# Fitting a helical minibinder to phage baseplate assembly protein V

The surface covered by this binder, on phage baseplate assembly protein V from Acetobacteraceae, comprised a patch of largely hydrophobic strands, the loops around it, and a helix bearing both polar and nonpolar side chains. The 64-residue minibinder laid two helices across it.

Target sequence: MSGPLGADAHTHRVLGEHDRQIASMARLGVVAAVQGLCARVAIGSLLTDWLYTLTPRAAQGAVWWQPSVGEQVVVLALHGDVSQGVILGSIWQDKYPPPAQGAVWGKRFSDGTLLTYDPQSHALTLEGGQSPLAIHVKNATLKAESLTLNAPSVHCTGSMVVEGDVTAKGVSVAGHVHGGVKSGSEETSAPS

Starting binder: SNKSQEEKEEEFFELAQEFIEKLFEYMELEENGDDGSEEELDEVFQELKSLAKKIMKIFKEIMQ

The predicted pose of the binder on its target:
């Protein structure tokens, strides 16, 4: 008596085995140790051997990124053999970036600092919040159609050459005049 | 021959990203239990298998 109920049960069991094969092929784990290009991953009570990670080589300036201990990663292991698996990448929640029409590339640091590039708008953004920014280079060139410095103070330790003009409180450095001639003890009026 | 190594590494990253995205798609479909989703689940399953094979192949070529 192997009627339709038997066929349905067999089909359901085969589909259940496909789900189990997917789960064994792609394993979530936590990085337990790092060394060079390799990491060991804890998957439940299982600790893998040293598995490779790769970073994309963006054009000529390759990005090197070593996984951190405690990072959650996806391990691909055909036939469930994690000893020959490869680390595909991290799946941290910041894979859901702010709304963008396309993929936004970036890095979120543990303090919330965010460096992003949006390939749709071509916007390059550094959001530091509370973090300091230091640039230590031999030479720096900043070229833009406009530059805004919004800070309570700006300190320059060396000389400054400005080919245009500098205006402070409406007074032009290049074009201002002085009242007050060579006569005796009088003072000029206060600037206004 | 030198340029093919860089292309292989870029392909690996693209395939890995696609695999992870498809994996979450499969998990969402399975969890939601949509009545019409068995065919869609199988299609995504076959895509996952194909991506996994491509990833492992390109990975082995990179490591040579």

All structures and effects were computed rather than measured, each effect coming from a comparison of predicted interfaces.

At the start, the binder's first helix set Phe12, Phe19 and Ile20 around target Leu88. Its second helix ran from Phe45, against target His18 and Ile22, to Met63, against target Tyr52. Each trial applied several mutations together to the best design so far.

## The strand patch and its neighbors

In trial 1, the call for p.Phe13Tyr + p.Ile20Pro + p.Ala52Val was weaker predicted binding than for the starting design. The binder could not be placed reliably, leaving its new contacts unknown. Its Ile20 had rested on target Val74 and Leu88, and proline, lacking a backbone amide hydrogen, may have distorted the helix there. The starting design was kept.

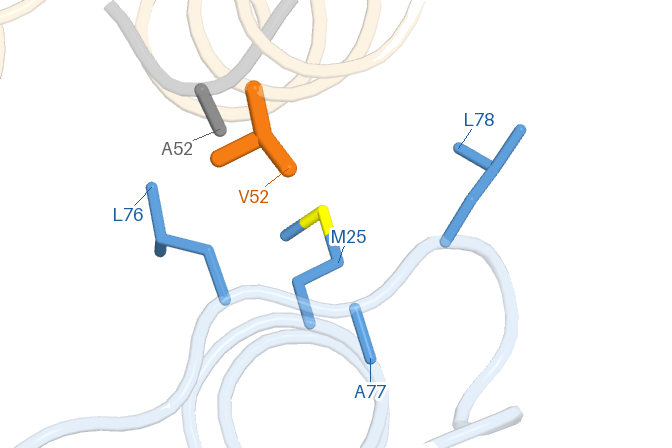
Binder mutation p.Ala52Val, with the old side chain gray, the new one orange, and target Met25, Leu76, Ala77 and Leu78 blue. Only one of the repeated predictions is pictured each time, with dashes for its possible hydrogen bonds; the discussion ignores those that don't recur across predictions.

Predicted binding with p.Gln17Phe + p.Tyr26Asn + p.Ala52Val worsened in trial 2, again without a trustworthy pose. Binder Tyr26 had hydrogen-bonded to target Asp19, and binder Ala52 had sat against target Leu76. Both rejected sets placed valine at position 52, where its branched side chain might fit poorly, but it was never tested alone.

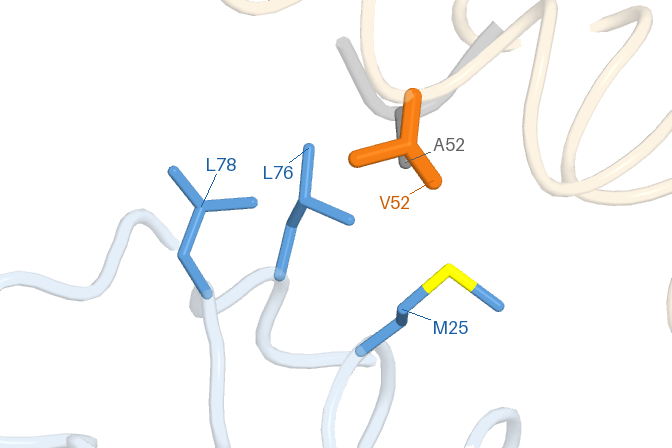
Binder mutation p.Ala52Val with target Met25, Leu76 and Leu78.

## The target helix and the flanking loops

With p.Leu23Phe + p.Tyr26Arg + p.Glu30Arg + p.Phe45Tyr in trial 3, the modelled association seemed to improve. Binder Glu30 had held a negative charge near target Asp19, whereas both new arginines formed salt bridges with that aspartate. Binder Phe23 settled onto target Ile22, Ala26 and Leu28, where leucine had made only glancing contact, and binder Tyr45 added a hydrogen bond to target Gln21. Complementary charge and fuller packing probably both helped. All four mutations were carried forward.

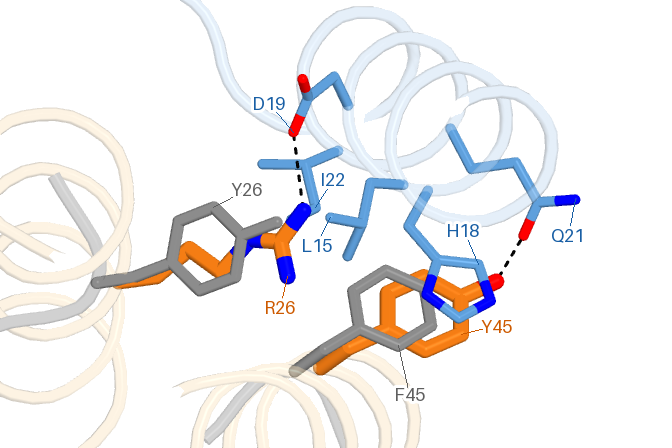
Binder mutations p.Phe45Tyr + p.Tyr26Arg with target His18, Asp19, Gln21 and Ile22.

In trial 4, the computed effect of p.Phe13His + p.Gln46Tyr on binding was favorable. Binder Phe13 had leaned on target Pro56. Histidine kept that contact, extended it to target Leu54 and Thr55, and hydrogen-bonded to the latter's backbone. A ring with polar nitrogens plausibly suited a loop with available backbone groups. Binder Tyr46 only brushed target His18, though it may also have contributed. Both were kept.

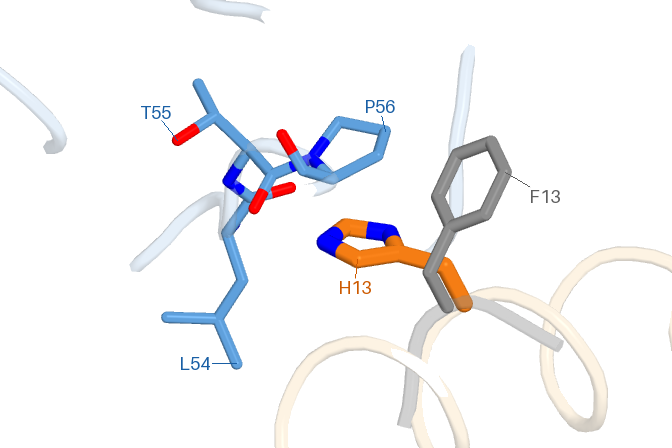
Binder mutation p.Phe13His with target Leu54, Thr55 and Pro56.

Introducing p.Ala16Ser + p.Phe24Leu + p.Asp42Ile in trial 5 brought an improvement in predicted binding. Binder positions 16 and 24 retained their respective target partners, Leu88 and Ile91. The clearest change was at binder position 42: aspartate had grazed target His18, while isoleucine lay against Val14, Leu15 and His18, presumably a better match for that largely nonpolar face. Binder Phe23 also reached target Val74, and binder Met27 reached target Leu28. The set was adopted.

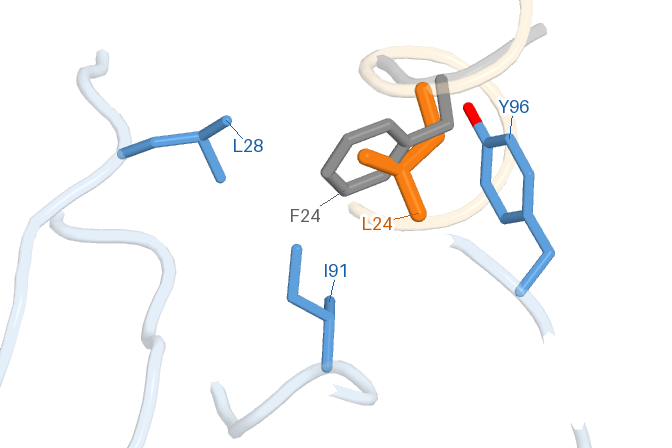
Binder mutation p.Phe24Leu with target Leu28, Ile91 and Tyr96.

For p.Glu11Leu + p.Asp35Pro + p.Met56Ile in trial 6, the prediction was improved binding relative to the best design so far. Binder position 11 stayed off the interface, Pro35 in the binder's loop gave up a hydrogen bond to the backbone of target Gly6, and binder Ile56 kept target Leu78 but lost Leu76. Although binder Glu38 gained contact with target Leu15, the contacts did not readily explain the gain. All three mutations were carried forward.

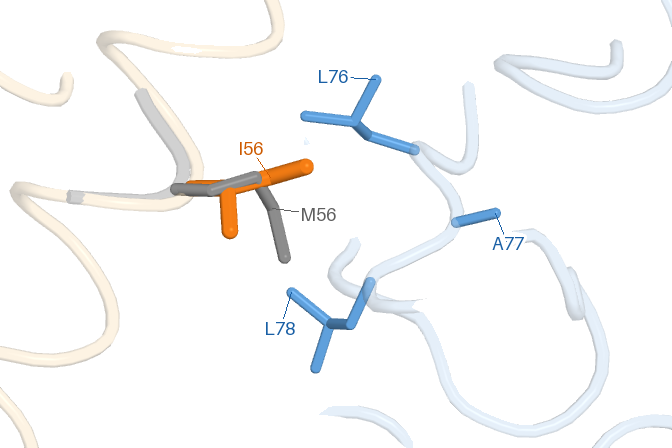
Binder mutation p.Met56Ile with target Leu76, Ala77 and Leu78.

## Polar side chains on the target helix

In trial 7, modelled binding with p.Arg30Asn + p.Ala52Gly + p.Ile62Leu worsened. Binder Asn30 lost arginine's salt bridge to target Asp19 and its contact with target Leu15. Binder Gly52 no longer rested on target Met25, and binder Leu62 only skimmed target Leu54. The missing charge, looser packing and glycine's tendency to destabilize helices were all plausible causes. The set was dropped.

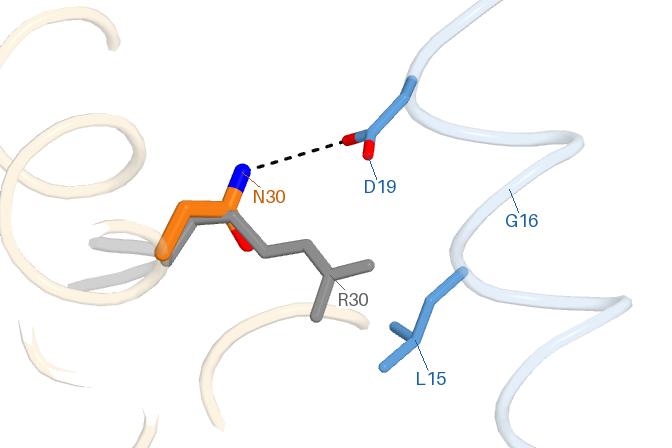
Binder mutation p.Arg30Asn with target Leu15, Gly16 and Asp19.

With p.Leu41Met + p.Tyr45Phe + p.Lys60His in trial 8, the predicted association seemed to hold. Binder Met41 still met target Leu15, and binder position 60 remained at the fringe of target His79. Binder Phe45 lost the hydrogen bond to target Gln21 but stayed against His18, Gln21 and Ile22, suggesting that tyrosine's hydroxyl was dispensable. The best design so far was not replaced.

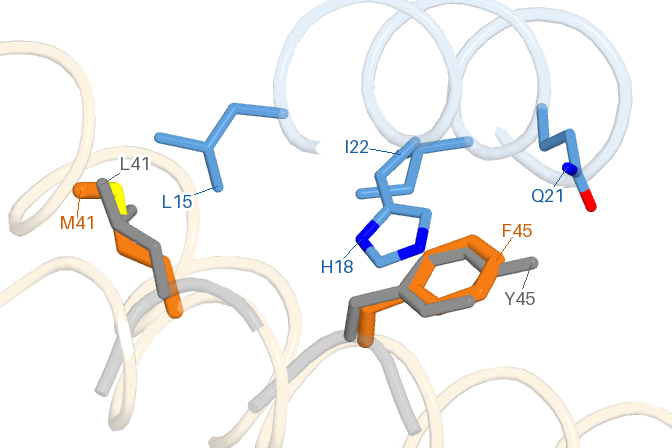
Binder mutations p.Tyr45Phe + p.Leu41Met with target Leu15, His18, Gln21 and Ile22.

## The binder's first helix and C-terminal end

In trial 9, p.Ser16Thr + p.Met63Asn had an unfavorable effect on computed binding. Binder Thr16 still touched target Leu88, but binder Phe12 and Ile55 lost that contact, and binder His13 slipped off target Pro56. Binder Asn63 did not maintain methionine's contact with target Tyr52. Crowding by threonine's extra methyl group, the loss of methionine's nonpolar reach, or both may have been responsible. Neither mutation was kept.

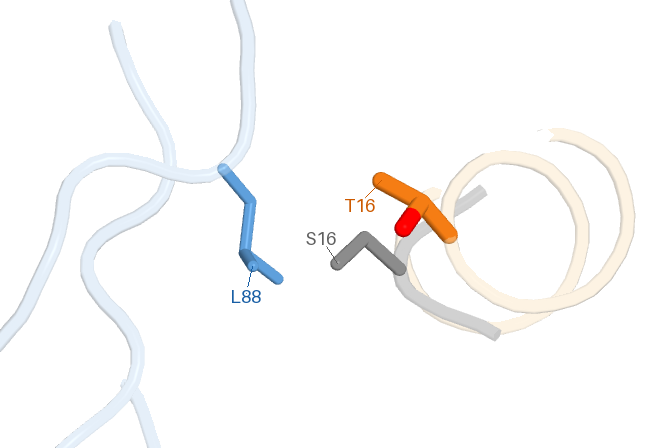
Binder mutation p.Ser16Thr with target Leu88.

Introducing p.Arg26Met + p.Met63Lys in trial 10 led to a decline in predicted binding. Binder Met26 stayed on target Ile22 but could not form the salt bridge with target Asp19, while binder Lys63 still lay against target Tyr52. The binder's Phe19 and Phe23 also lost some packing. New hydrogen bonds from binder Tyr45 and Lys49 to the target helix apparently did not compensate, and the pair was discarded.

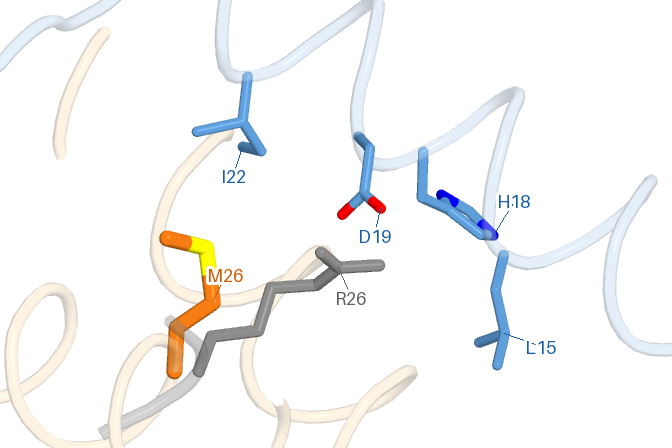
Binder mutation p.Arg26Met with target Leu15, His18, Asp19 and Ile22.

The call for p.Phe19Tyr + p.Met27Trp + p.Ile56Leu in trial 11 was weaker modelled binding than for the best design so far. Binder Tyr19 lost target Met25, binder Trp27 lost target Leu28, and binder Leu56 switched from target Leu78 to Leu76. Binder Ala52 also parted from target Met25. The added hydroxyl or the bulky indole may have disturbed this nonpolar fit. None was retained.

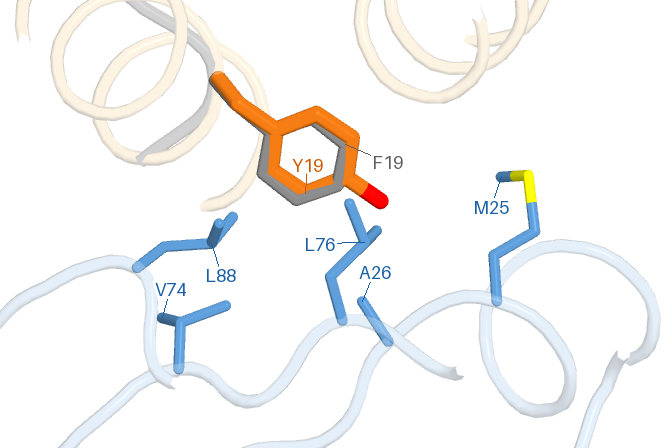
Binder mutation p.Phe19Tyr with target Met25, Ala26, Val74, Leu76 and Leu88.

## Around target His18 and Ile22

With p.His13Asn + p.Ile42Val + p.Tyr45Gln in trial 12, the computed association seemed to deteriorate sharply. Binder Asn13 lost the hydrogen bond to the backbone of target Thr55 and hardly reached that loop. Binder Val42 fell short of target His18, and binder Gln45 lost target Gln21. Every replacement was smaller than its predecessor, so packing probably thinned at both sites. The set was rejected.

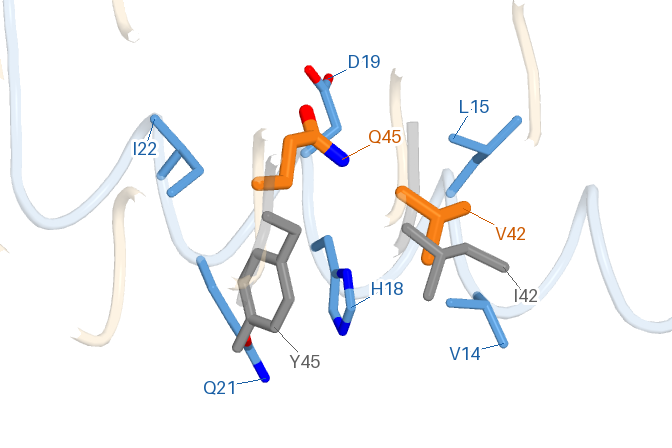
Binder mutations p.Tyr45Gln + p.Ile42Val with target Val14, Leu15, His18, Gln21 and Ile22.

In trial 13, the predicted effect of p.Arg30Leu + p.Glu38Ser + p.Tyr45Met on binding was strongly unfavorable. Binder Leu30 could not pair with the charge of target Asp19, and binder Ser38 scarcely reached target Thr11 and Leu15, where glutamate had packed. Binder Met45 contacted target His18, Asp19 and Ile22 but not Gln21. All three changes faced the target helix and may have loosened it from the binder together. None was kept.

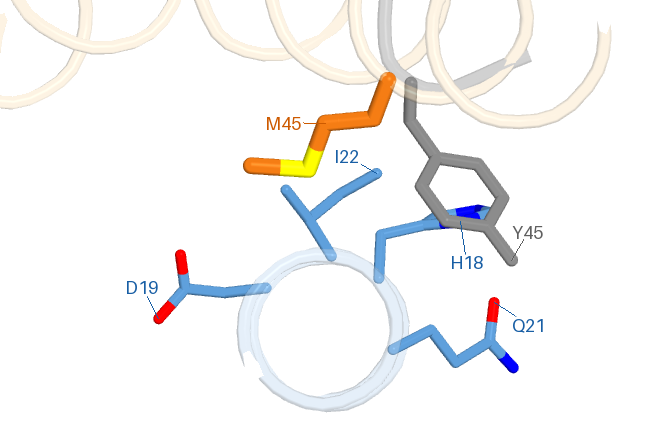
Binder mutation p.Tyr45Met with target His18, Asp19, Gln21 and Ile22.

Introducing p.Glu6Phe + p.Tyr45Asn in trial 14 produced a large decline in expected binding. Binder Phe6 gained contact with target Arg57, but binder Asn45 lost target Gln21, and the binder's Phe19 and Phe23 shed contacts too. The pair was dropped. Every nonaromatic replacement at position 45 had accompanied a large decline, whereas phenylalanine had not, which pointed to the ring's importance without isolating it.

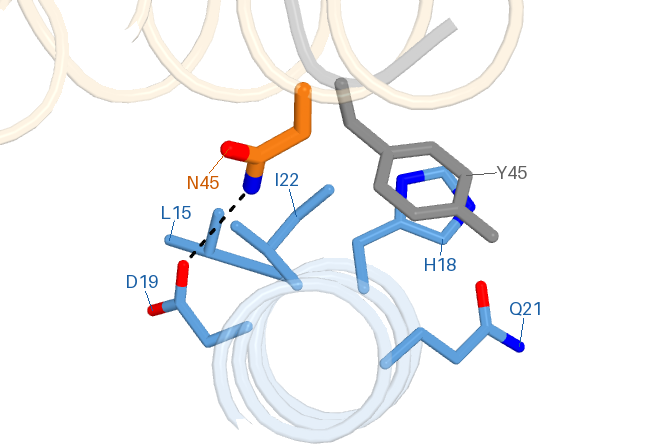
Binder mutation p.Tyr45Asn with target His18, Asp19, Gln21 and Ile22.

## Around target Leu88 and Tyr52

For p.Glu6Ala + p.Ser16Glu + p.Met63Ala in trial 15, the prediction was weakened binding. Binder Glu16 hydrogen-bonded to the backbone of target Gly89, but binder Phe12 lost target Leu88 and binder Ile20 lost target Gly89. Binder Ala63 no longer reached target Tyr52, while binder Ala6 gave up only marginal contacts. As in trial 9, possible crowding at position 16 could not be separated from lost packing at 63. The set was discarded.

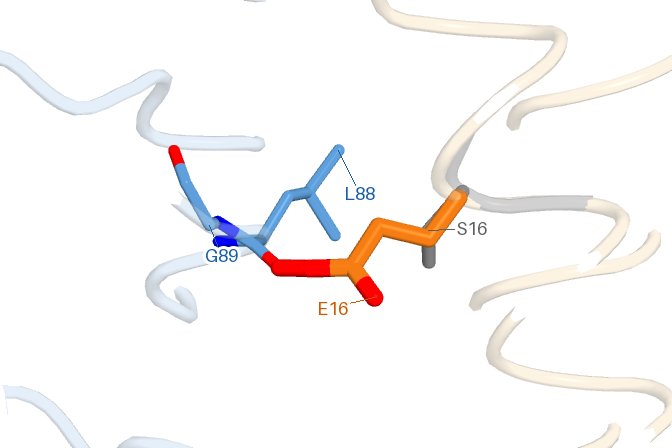
Binder mutation p.Ser16Glu with target Leu88 and Gly89, the old binder overlaid on the new pose.

## The whole interface

The best design overall emerged from trial 6 and combined the mutations of trials 3 through 6. Its predicted binding was far better than that of the starting design, and its interface was modelled with confidence.

Final binder: SNKSQEEKEELFHELSQEFIEKFLERMELRENGDPGSEEELIEVYYELKSLAKKIIKIFKEIMQ

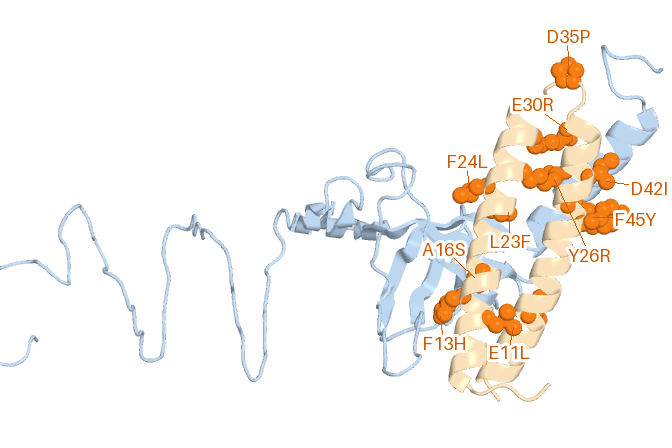
The final complex, with the target pale blue, the binder pale orange, and side chains that differ from the start as orange spheres.

Along the target helix, the predictions favored arginines at binder positions 26 and 30 to pair with target Asp19, a hydrophobic residue such as isoleucine at 42, and an aromatic ring at 45 against target His18, Gln21 and Ile22. Across the strands and adjoining loops, they favored a nonpolar face built from binder Phe12, Phe19, Ile20, Phe23, Ile55, Ile56 and Phe59. Around that face, the preferred binder had histidine at 13 for the backbone of target Thr55, small serine at 16, alanine at 52, and methionine at 63 against target Tyr52.

Because mutations came in groups, each preference remained an inference. The predictions argued most strongly against removing the ring at binder position 45, and also disfavored losing either arginine, placing proline or glycine within the binder's helices, and enlarging residue 16 beyond serine.